The nanobody in this study covered a patch of β-strands and adjoining loops on a KTSC domain-containing protein from Deinococcus. The patch offered a mixed surface, with aromatic and aliphatic side chains among charged and polar ones.

Target sequence: MQRTPVTSSVIKSAGYDPRTRVLEIELHNASVYRYYDLDSEAYQQFLDAPSKGTHLNQMIKPNYIYNEVTSDIEDEENHSLM

Starting nanobody, numbered sequentially rather than by an antibody scheme: QVQLVESGGGLVQAGGSLRLSCAASGRKSYAIFSGWFRQAPGKEREIVGAIETGTGRTYYADSVRGRVTISRDYAQNTVYLQMNSLKPEDTAVYYCAAARRIIRNWNNAEGEYDYWGQGTQVTVSS

A model of the two together, with the target as the first chain:
């Protein structure tokens, strides 16, 4: 997923796919998180938030399933797939 | 509360093709992992393959690799299993399954799936 930089003390970049309803957040500490089943309106509220870090912690994390993206892609991916 | 309904099973001659569908409905029907399983007579249920939401990454058992394709239509909340070059040993009941979590070991994860369909029979005649 392509991410674009955002202005935040915590968040480095964000990307959203309205087809899959997945939000991907890169933090300045290099951690990457995916949030699932998030509609376009919820993403727009995140983009418009005065503090994206606060919005993530108060409005997104409590309401959506998420996981940290890990390098296990290299172990199970079968690199021949695309 | 979540309902998974398989369709597209039936009788087909060896070398033929079938496309199975798995339509999901109900509250919290959004799946993070979807899988296809099969159980042949006298055998344990085995995974055929899986698809991960977000990445679109697919995983296939060696026994079917190169002959099947898993895809998803997010708007219709439906997962497909396209099967080609069918063999008599592909005869089984096919089940779709869904998980609302990340599955780290896709090929040994039957217990990680939260919801299961009723199954659809595929019979491949020689």
């Amino acid at each position: 997923m392509q991410r674009t930089p955002v202005t935040s003390s915590v968040i480095k970049s964000a990307g959203y796919d309205p087809r899959t309803r997945v939000l991907e957040i890169e933090l300045h500490n290099a951690s990457v998180y995916r949030y699932y089943d998030l509609d376009s309106e919820a993403y727009q509220q995140f983009l418009d938030a005065p503090s994206k870090g606060t919005h993530l912690n108060q409005m997104i994390k409590p309401n959506y399933i998420y996981n940290e993206v890990t390098s296990d892609i290299e172990d199970e991916e079968n690199h021949s797939l695309m | 509360q979540v309902q998974l309904v398989e369709s597209g099973g039936g009788l087909v001659q060896a070398g033929g093709s079938l496309r199975l569908s798995c339509a999901a409905s109900g509250r919290k029907s959004y799946a993070i992992f979807s899988g296809w399983f099969r159980q042949a007579p006298g055998k344990e249920r085995e995974i055929v393959g899986a698809i991960e939401t977000g990445t679109g990454r697919t995983y296939y058992a060696d026994s079917v690799r190169g002959r099947v394709t898993i895809s998803r239509d997010y708007a219709q909340n439906t997962v497909y299993l396209q099967m080609n070059s069918l063999k008599p040993e592909d005869t089984a009941v096919y089940y779709c399954a869904a998980a609302r979590r990340i599955i780290r070991n896709w090929n040994n994860a039957e217990g990680e799936y939260d919801y299961w369909g009723q199954g659809t029979q595929v019979t491949v005649s020689s």

Everything said here about structures and binding came from computed predictions, not from measurements.

At the start, the binder's CDR1 residue Y30 hydrogen-bonded to the backbone of target T20 and lay against R21, Y36 and D37. Its neighbor I32 met target Y36 and I65, and framework Y74 rested on target R19 and T20. In CDR3, R100 and I102 touched target I65 and N67, respectively. Each candidate carried one or two swaps in the binder and was compared with the parent, the best design up to that point.

## Candidate 1: I32W and T58A

I32 sat against the target's Y36 and I65, whereas T58, in CDR2, had no lasting contact. The pair of swaps underperformed the parent in silico, and no reliable binding arrangement emerged. Tryptophan may have been too bulky for the space isoleucine filled, though the two swaps could not be judged separately.

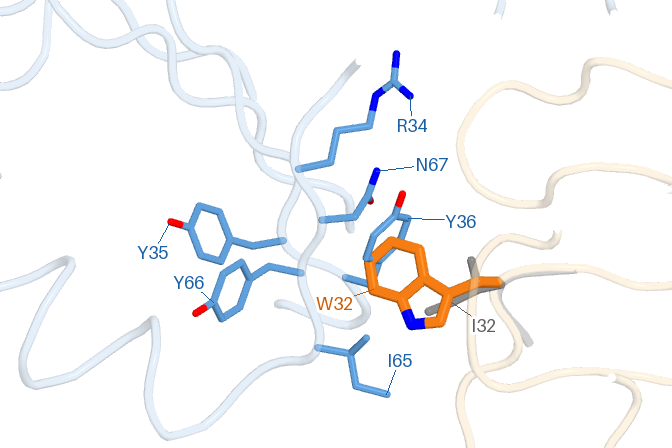
I32W, laid onto the parent's pose near target Y36 and I65, with the old side chain gray, the new one orange and target residues blue. Each close-up shows one of several predicted models, with close polar atoms joined by dashes; a bond that most other predictions lack is treated as absent in the text.

## Candidate 2: R57Y and R100T

R57, in CDR2, only grazed target E77, while R100 leaned on target I65. In silico, this candidate underperformed, and its position on the target was uncertain. Threonine lacks the long aliphatic stem with which arginine can cover a hydrophobic side chain, but either swap could have been responsible.

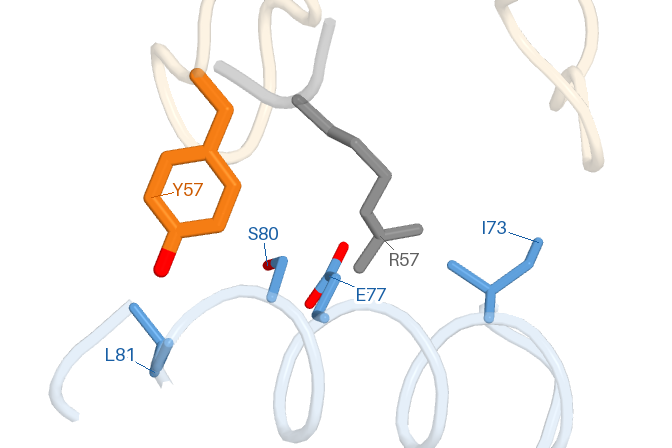
R57Y beside target I73, E77, S80 and L81.

## Candidate 3: Y30R

Y30 supplied the hydrogen bond to the target's T20 backbone and touched R21, Y36 and D37. With arginine there, the design underperformed in silico and could not be placed with confidence. Arginine might in principle pair with D37, but a flexible, charged chain was probably a poor substitute for a flat ring.

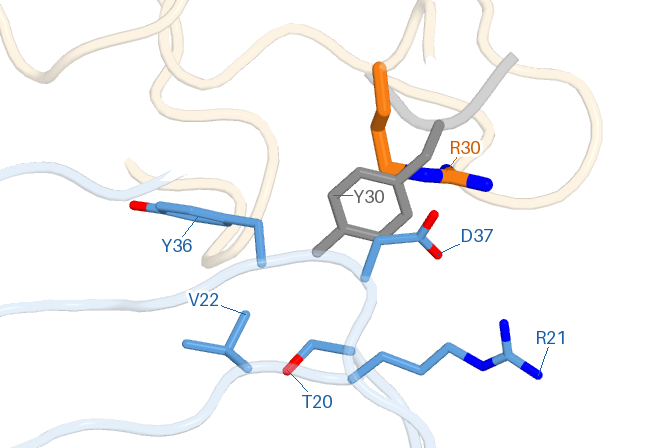
Y30R among target T20, R21, Y36 and D37.

## Candidate 4: T53S and I102Y

T53, in CDR2, brushed target T20, V22 and Y36, and I102 rested on target N67. Together the swaps outperformed the parent in silico, and both were carried forward.

The binder shifted, with S53 now settled against Y36 and Y102 keeping the contact with N67. Losing threonine's methyl group may have let CDR2 sit closer, and an aromatic ring offers a broad face to an asparagine amide. This comparison alone could not divide the credit.

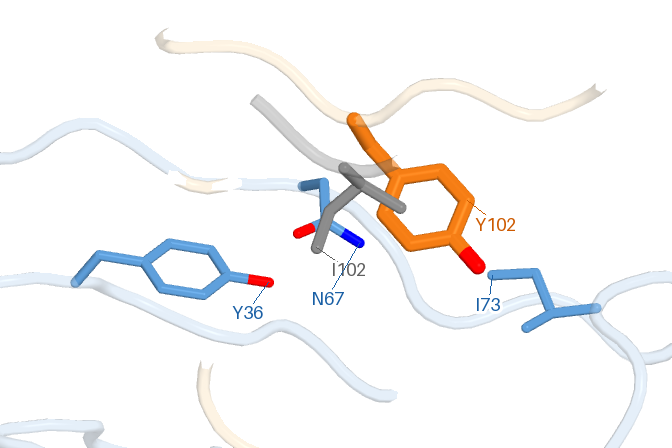
I102Y near target Y36, N67 and I73.

## Candidate 5: R100Y

In the new parent, R100 still lay against target I65. Tyrosine underperformed by a wide margin in silico, leaving no dependable model of the complex. Although a ring can suit an isoleucine partner, this spot may have needed arginine's flexibility or charge.

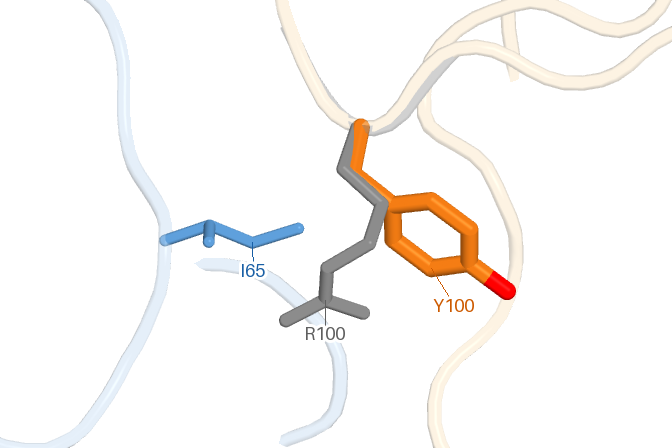
R100Y, laid onto the parent's pose, beside target I65.

## Candidate 6: Y30F and G56E

Y30 held its hydrogen bond to the target's T20 backbone and touched Y36 and D37; G56, in CDR2, had no regular partner. The combination greatly underperformed in silico, with no convincing placement on the target. Phenylalanine keeps the ring but lacks the hydroxyl, so a lost hydrogen bond was one possible cause, although the glutamate arrived in the same step.

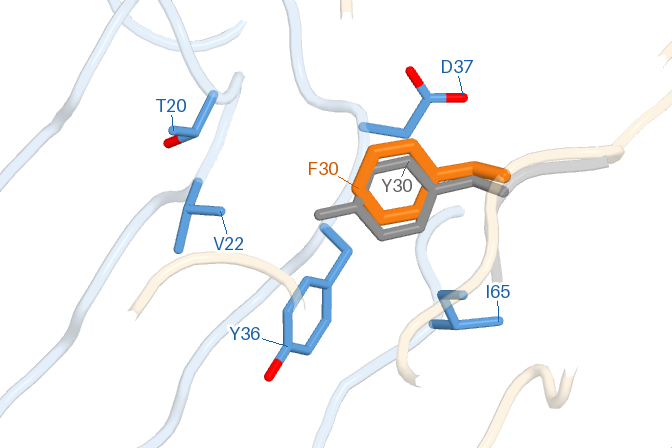
Y30F near target T20, V22, Y36 and D37.

## Candidate 7: T55H and G56Y

T55 made only glancing contact with target R34, and the adjacent G56 made no steady contact. Placing two rings in this stretch of CDR2 gave a candidate that underperformed in silico. The binder moved, and neither H55 nor Y56 found a consistent partner, so the added bulk apparently earned nothing.

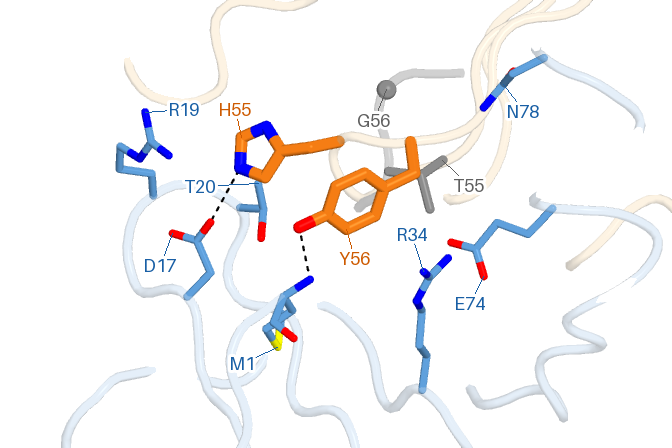
T55H and G56Y with target R19, T20 and R34.

## Candidate 8: G54R and Y102E

G54, in CDR2, skimmed target T20 and V22, while Y102 lay on target N67. This candidate fell well short, underperforming in silico with no trustworthy binding geometry. Arginine could have crowded a close approach, and glutamate removed the ring from N67; their separate effects were unresolved.

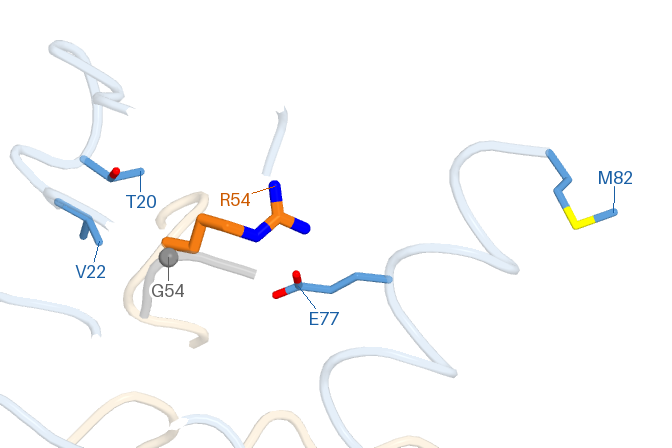
G54R near target T20, V22, E77 and M82.

## Candidate 9: S53R

The small S53 nestled against the target's Y36. Arginine in its place underperformed heavily in silico, and the prediction settled on no clear complex. Arginine often stacks well on tyrosine, but there was probably too little room for it here.

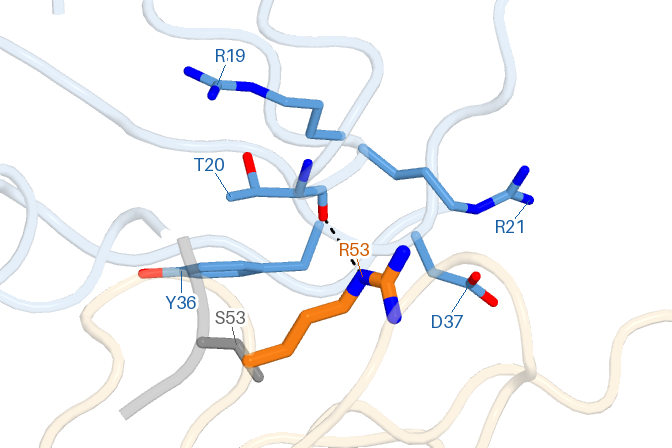
S53R among target R19, T20, R21, Y36 and D37.

## Candidate 10: G56F

G56 had no side chain to offer and no stable contact with the target. Given a phenylalanine there, the design underperformed the parent in silico. F56 did reach target T20, but the binder shifted as well. The new contact may have come at the expense of the overall fit.

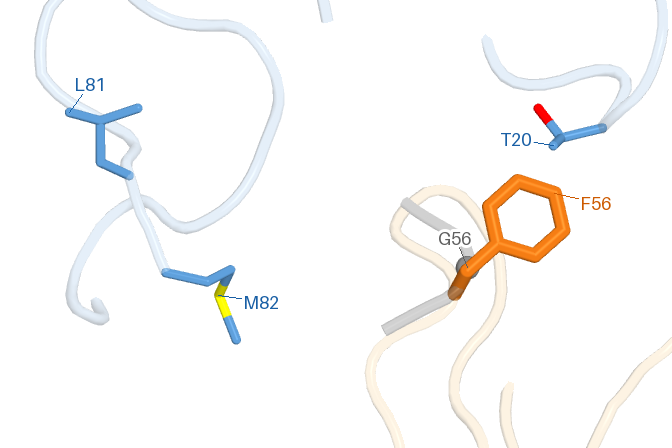
G56F near target T20, L81 and M82.

## Candidate 11: S53I

This swap put a branched hydrocarbon where S53 met target Y36. The result was marked underperformance in silico, without a credible docked structure. Isoleucine differs from arginine in chemistry but is also larger than serine, which suggested that size was the limit.

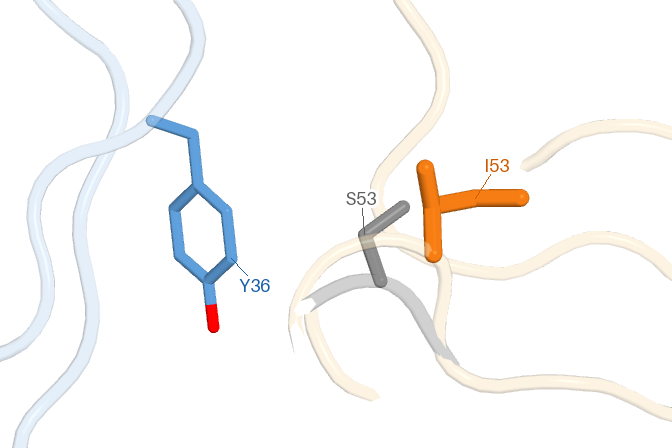
S53I, laid onto the parent's pose, beside target Y36.

## Candidate 12: G54N

G54, lightly touching target T20 and V22, was now changed on its own. Asparagine underperformed severely in silico, and the binder's placement became unreliable. Such slight contacts did not explain the loss. The loop may have depended on glycine's small size or its unusual backbone freedom.

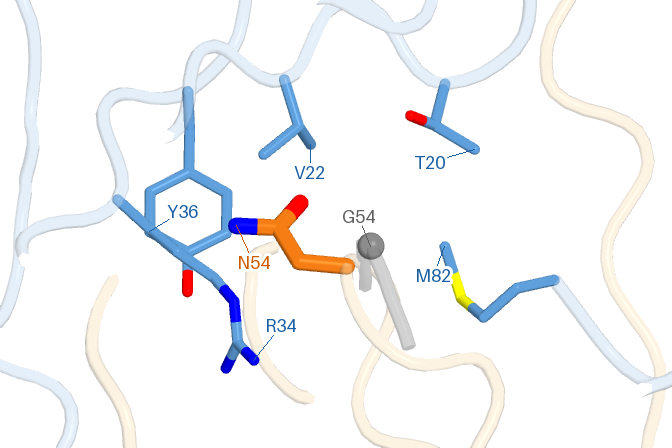
G54N, laid onto the parent's pose, near target T20, V22, R34 and Y36.

## Candidate 13: I32S

I32 bridged the target's Y36 and I65. In silico, serine underperformed it by far and yielded no well-defined complex. A small polar group would leave those hydrophobic surfaces poorly covered. Taken with the tryptophan candidate, this suggested a preference for a medium-sized nonpolar side chain.

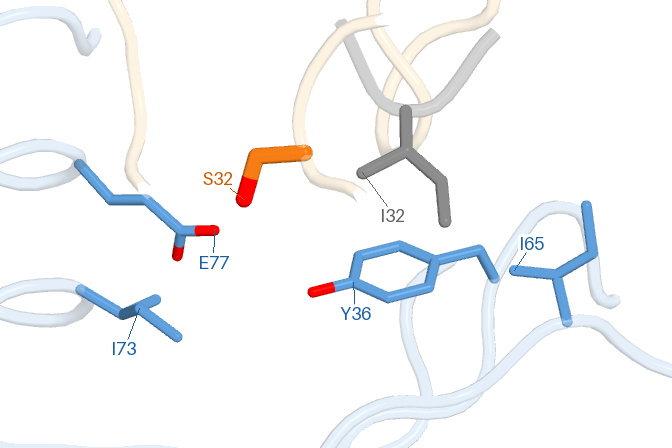
I32S near target Y36 and I65.

## Candidate 14: Y30D

Y30 joined the target's T20 backbone by a hydrogen bond while covering Y36 and D37. The aspartate version strongly underperformed in silico and lacked a confident placement. Aspartate is short and would bring negative charge near D37. All three replacements tried here were consistent with a need for both ring and hydroxyl.

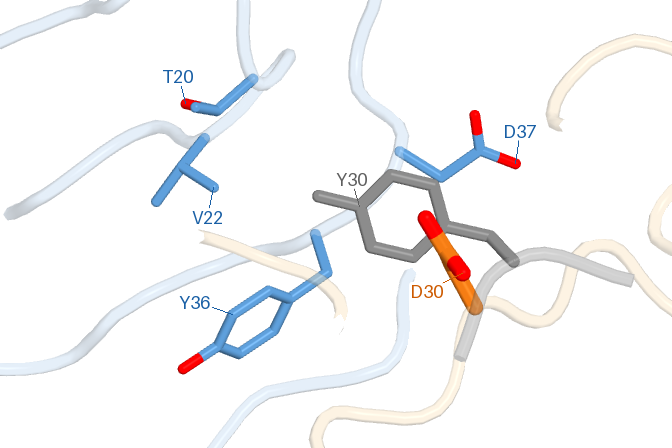
Y30D near target T20, Y36 and D37.

## Candidate 15: G56E

G56, still without a steady target partner, became glutamate, this time with Y30 intact. The candidate outperformed the parent by a wide margin in silico and took its place.

E56 formed a salt bridge with target R19. Elsewhere, binder Y30 regained contact with R21, and binder R57 lay against target H79 and hydrogen-bonded to it. Charge pairing, which neither aromatic swap at 56 could offer, probably steadied CDR2. In hindsight, Y30F was the likely liability in candidate 6, where it masked a useful swap.

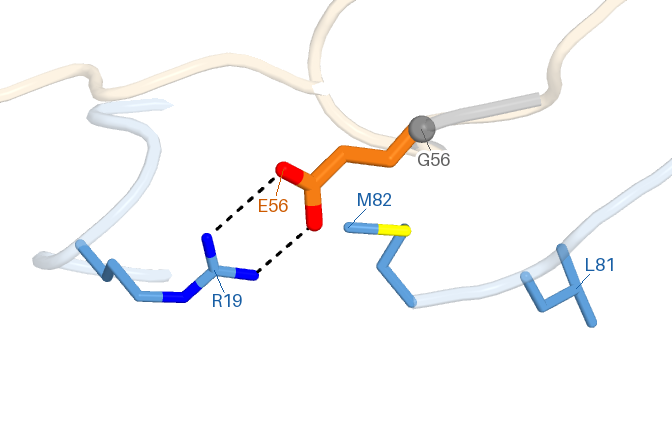
G56E with target R19, L81 and M82.

## Candidate 16: S53T

With E56 in place, S53, resting on target Y36, was returned to the original threonine. One added methyl group left the design greatly underperforming in silico. The binder shifted, T53 only grazed target T20, V22 and Y36, and binder R57 lost both interactions with H79. This isolated the value of serine and supported the idea of a tight space.

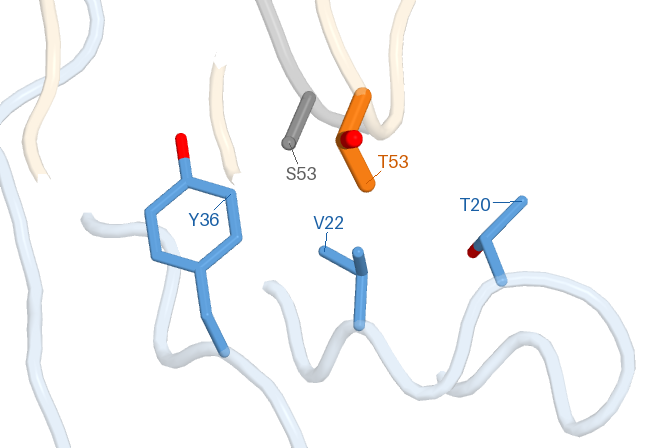
S53T near target T20, V22 and Y36.

## Candidate 17: G54T and Y102N

G54 lay at the edge of target T20 and V22, and Y102 covered target N67. The double swap underperformed badly in silico, with no secure position on the target. A branched residue at 54 might have strained the loop, but the simultaneous loss of the ring at 102 obscured the cause.

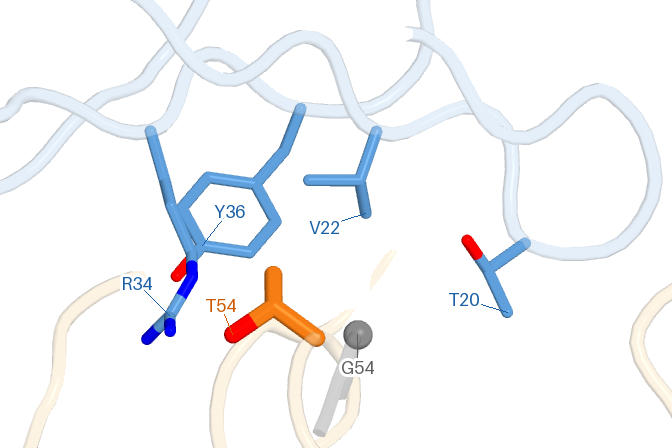
G54T, laid onto the parent's pose, near target T20, V22, R34 and Y36.

## Candidate 18: Y102N

Here only Y102, the partner of target N67, was replaced. Asparagine alone was enough for substantial underperformance in silico. N102 scarcely reached N67, the binder moved, and the contacts of binder Y30 with R21 and binder R57 with H79 disappeared. A large side chain at 102 seemed to brace the whole interface.

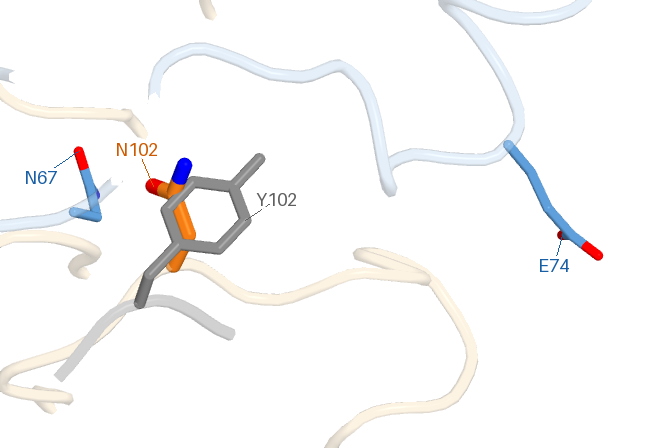
Y102N beside target N67 and E74.

## Candidate 19: R100Y

The swap of R100, which still touched target I65, was repeated in the parent carrying E56. Again tyrosine underperformed sharply in silico, and no reliable complex was obtained. The gains in CDR2 evidently did not compensate for replacing this arginine.

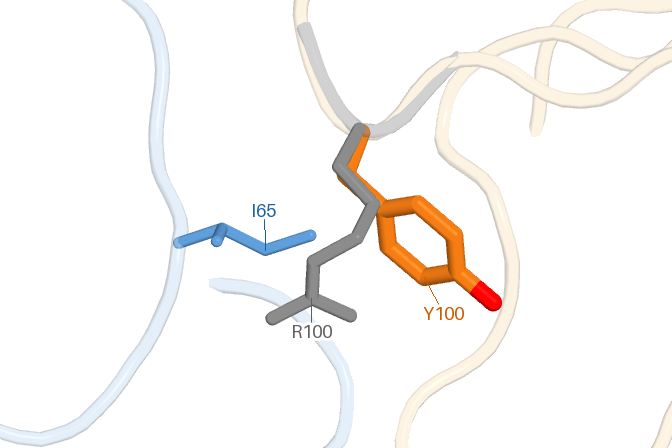
R100Y, laid onto the pose of the E56 parent, beside target I65.

## The resulting design

Candidate 15, carrying T53S, G56E and I102Y, was the best overall. It far outperformed the starting nanobody in silico, although its predicted interface was only moderately confident.

Final sequence: QVQLVESGGGLVQAGGSLRLSCAASGRKSYAIFSGWFRQAPGKEREIVGAIESGTERTYYADSVRGRVTISRDYAQNTVYLQMNSLKPEDTAVYYCAAARRYIRNWNNAEGEYDYWGQGTQVTVSS

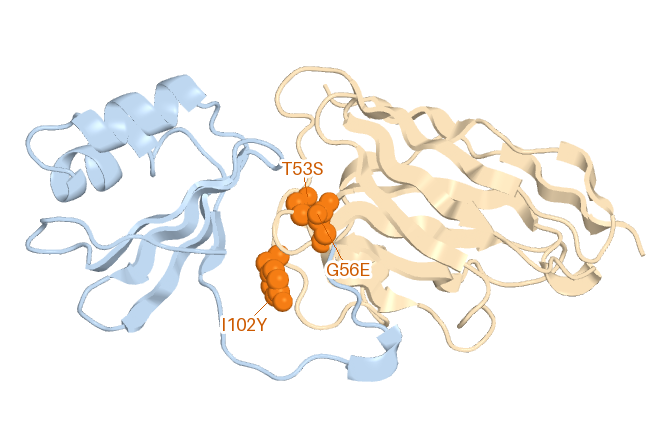
The final complex, with the target pale blue, the binder pale orange and the side chains that differ from the start as orange spheres.

## What the target favored

The predictions favored a binder that covered the target's Y36 and I65 and their surroundings with well-matched side chains: tyrosine at 30, also bonding to the T20 backbone, isoleucine at 32, a small serine at 53 and arginine at 100. Tyrosine at 102 suited target N67, and glycine was best retained at 54.

Around this core, they favored polar partners, above all glutamate at 56 for target R19, accompanied by binder R57 against H79. The final model also included a salt bridge from binder E52 to R34, a hydrogen bond from binder R104 to T70, and binder Y74 against R19 and T20, though no swap tested these three positions.

The predictions disfavored extra bulk at 53 or 54, aromatic rings at 56 or 100, small polar residues at 32 or 102, and every replacement tried for Y30.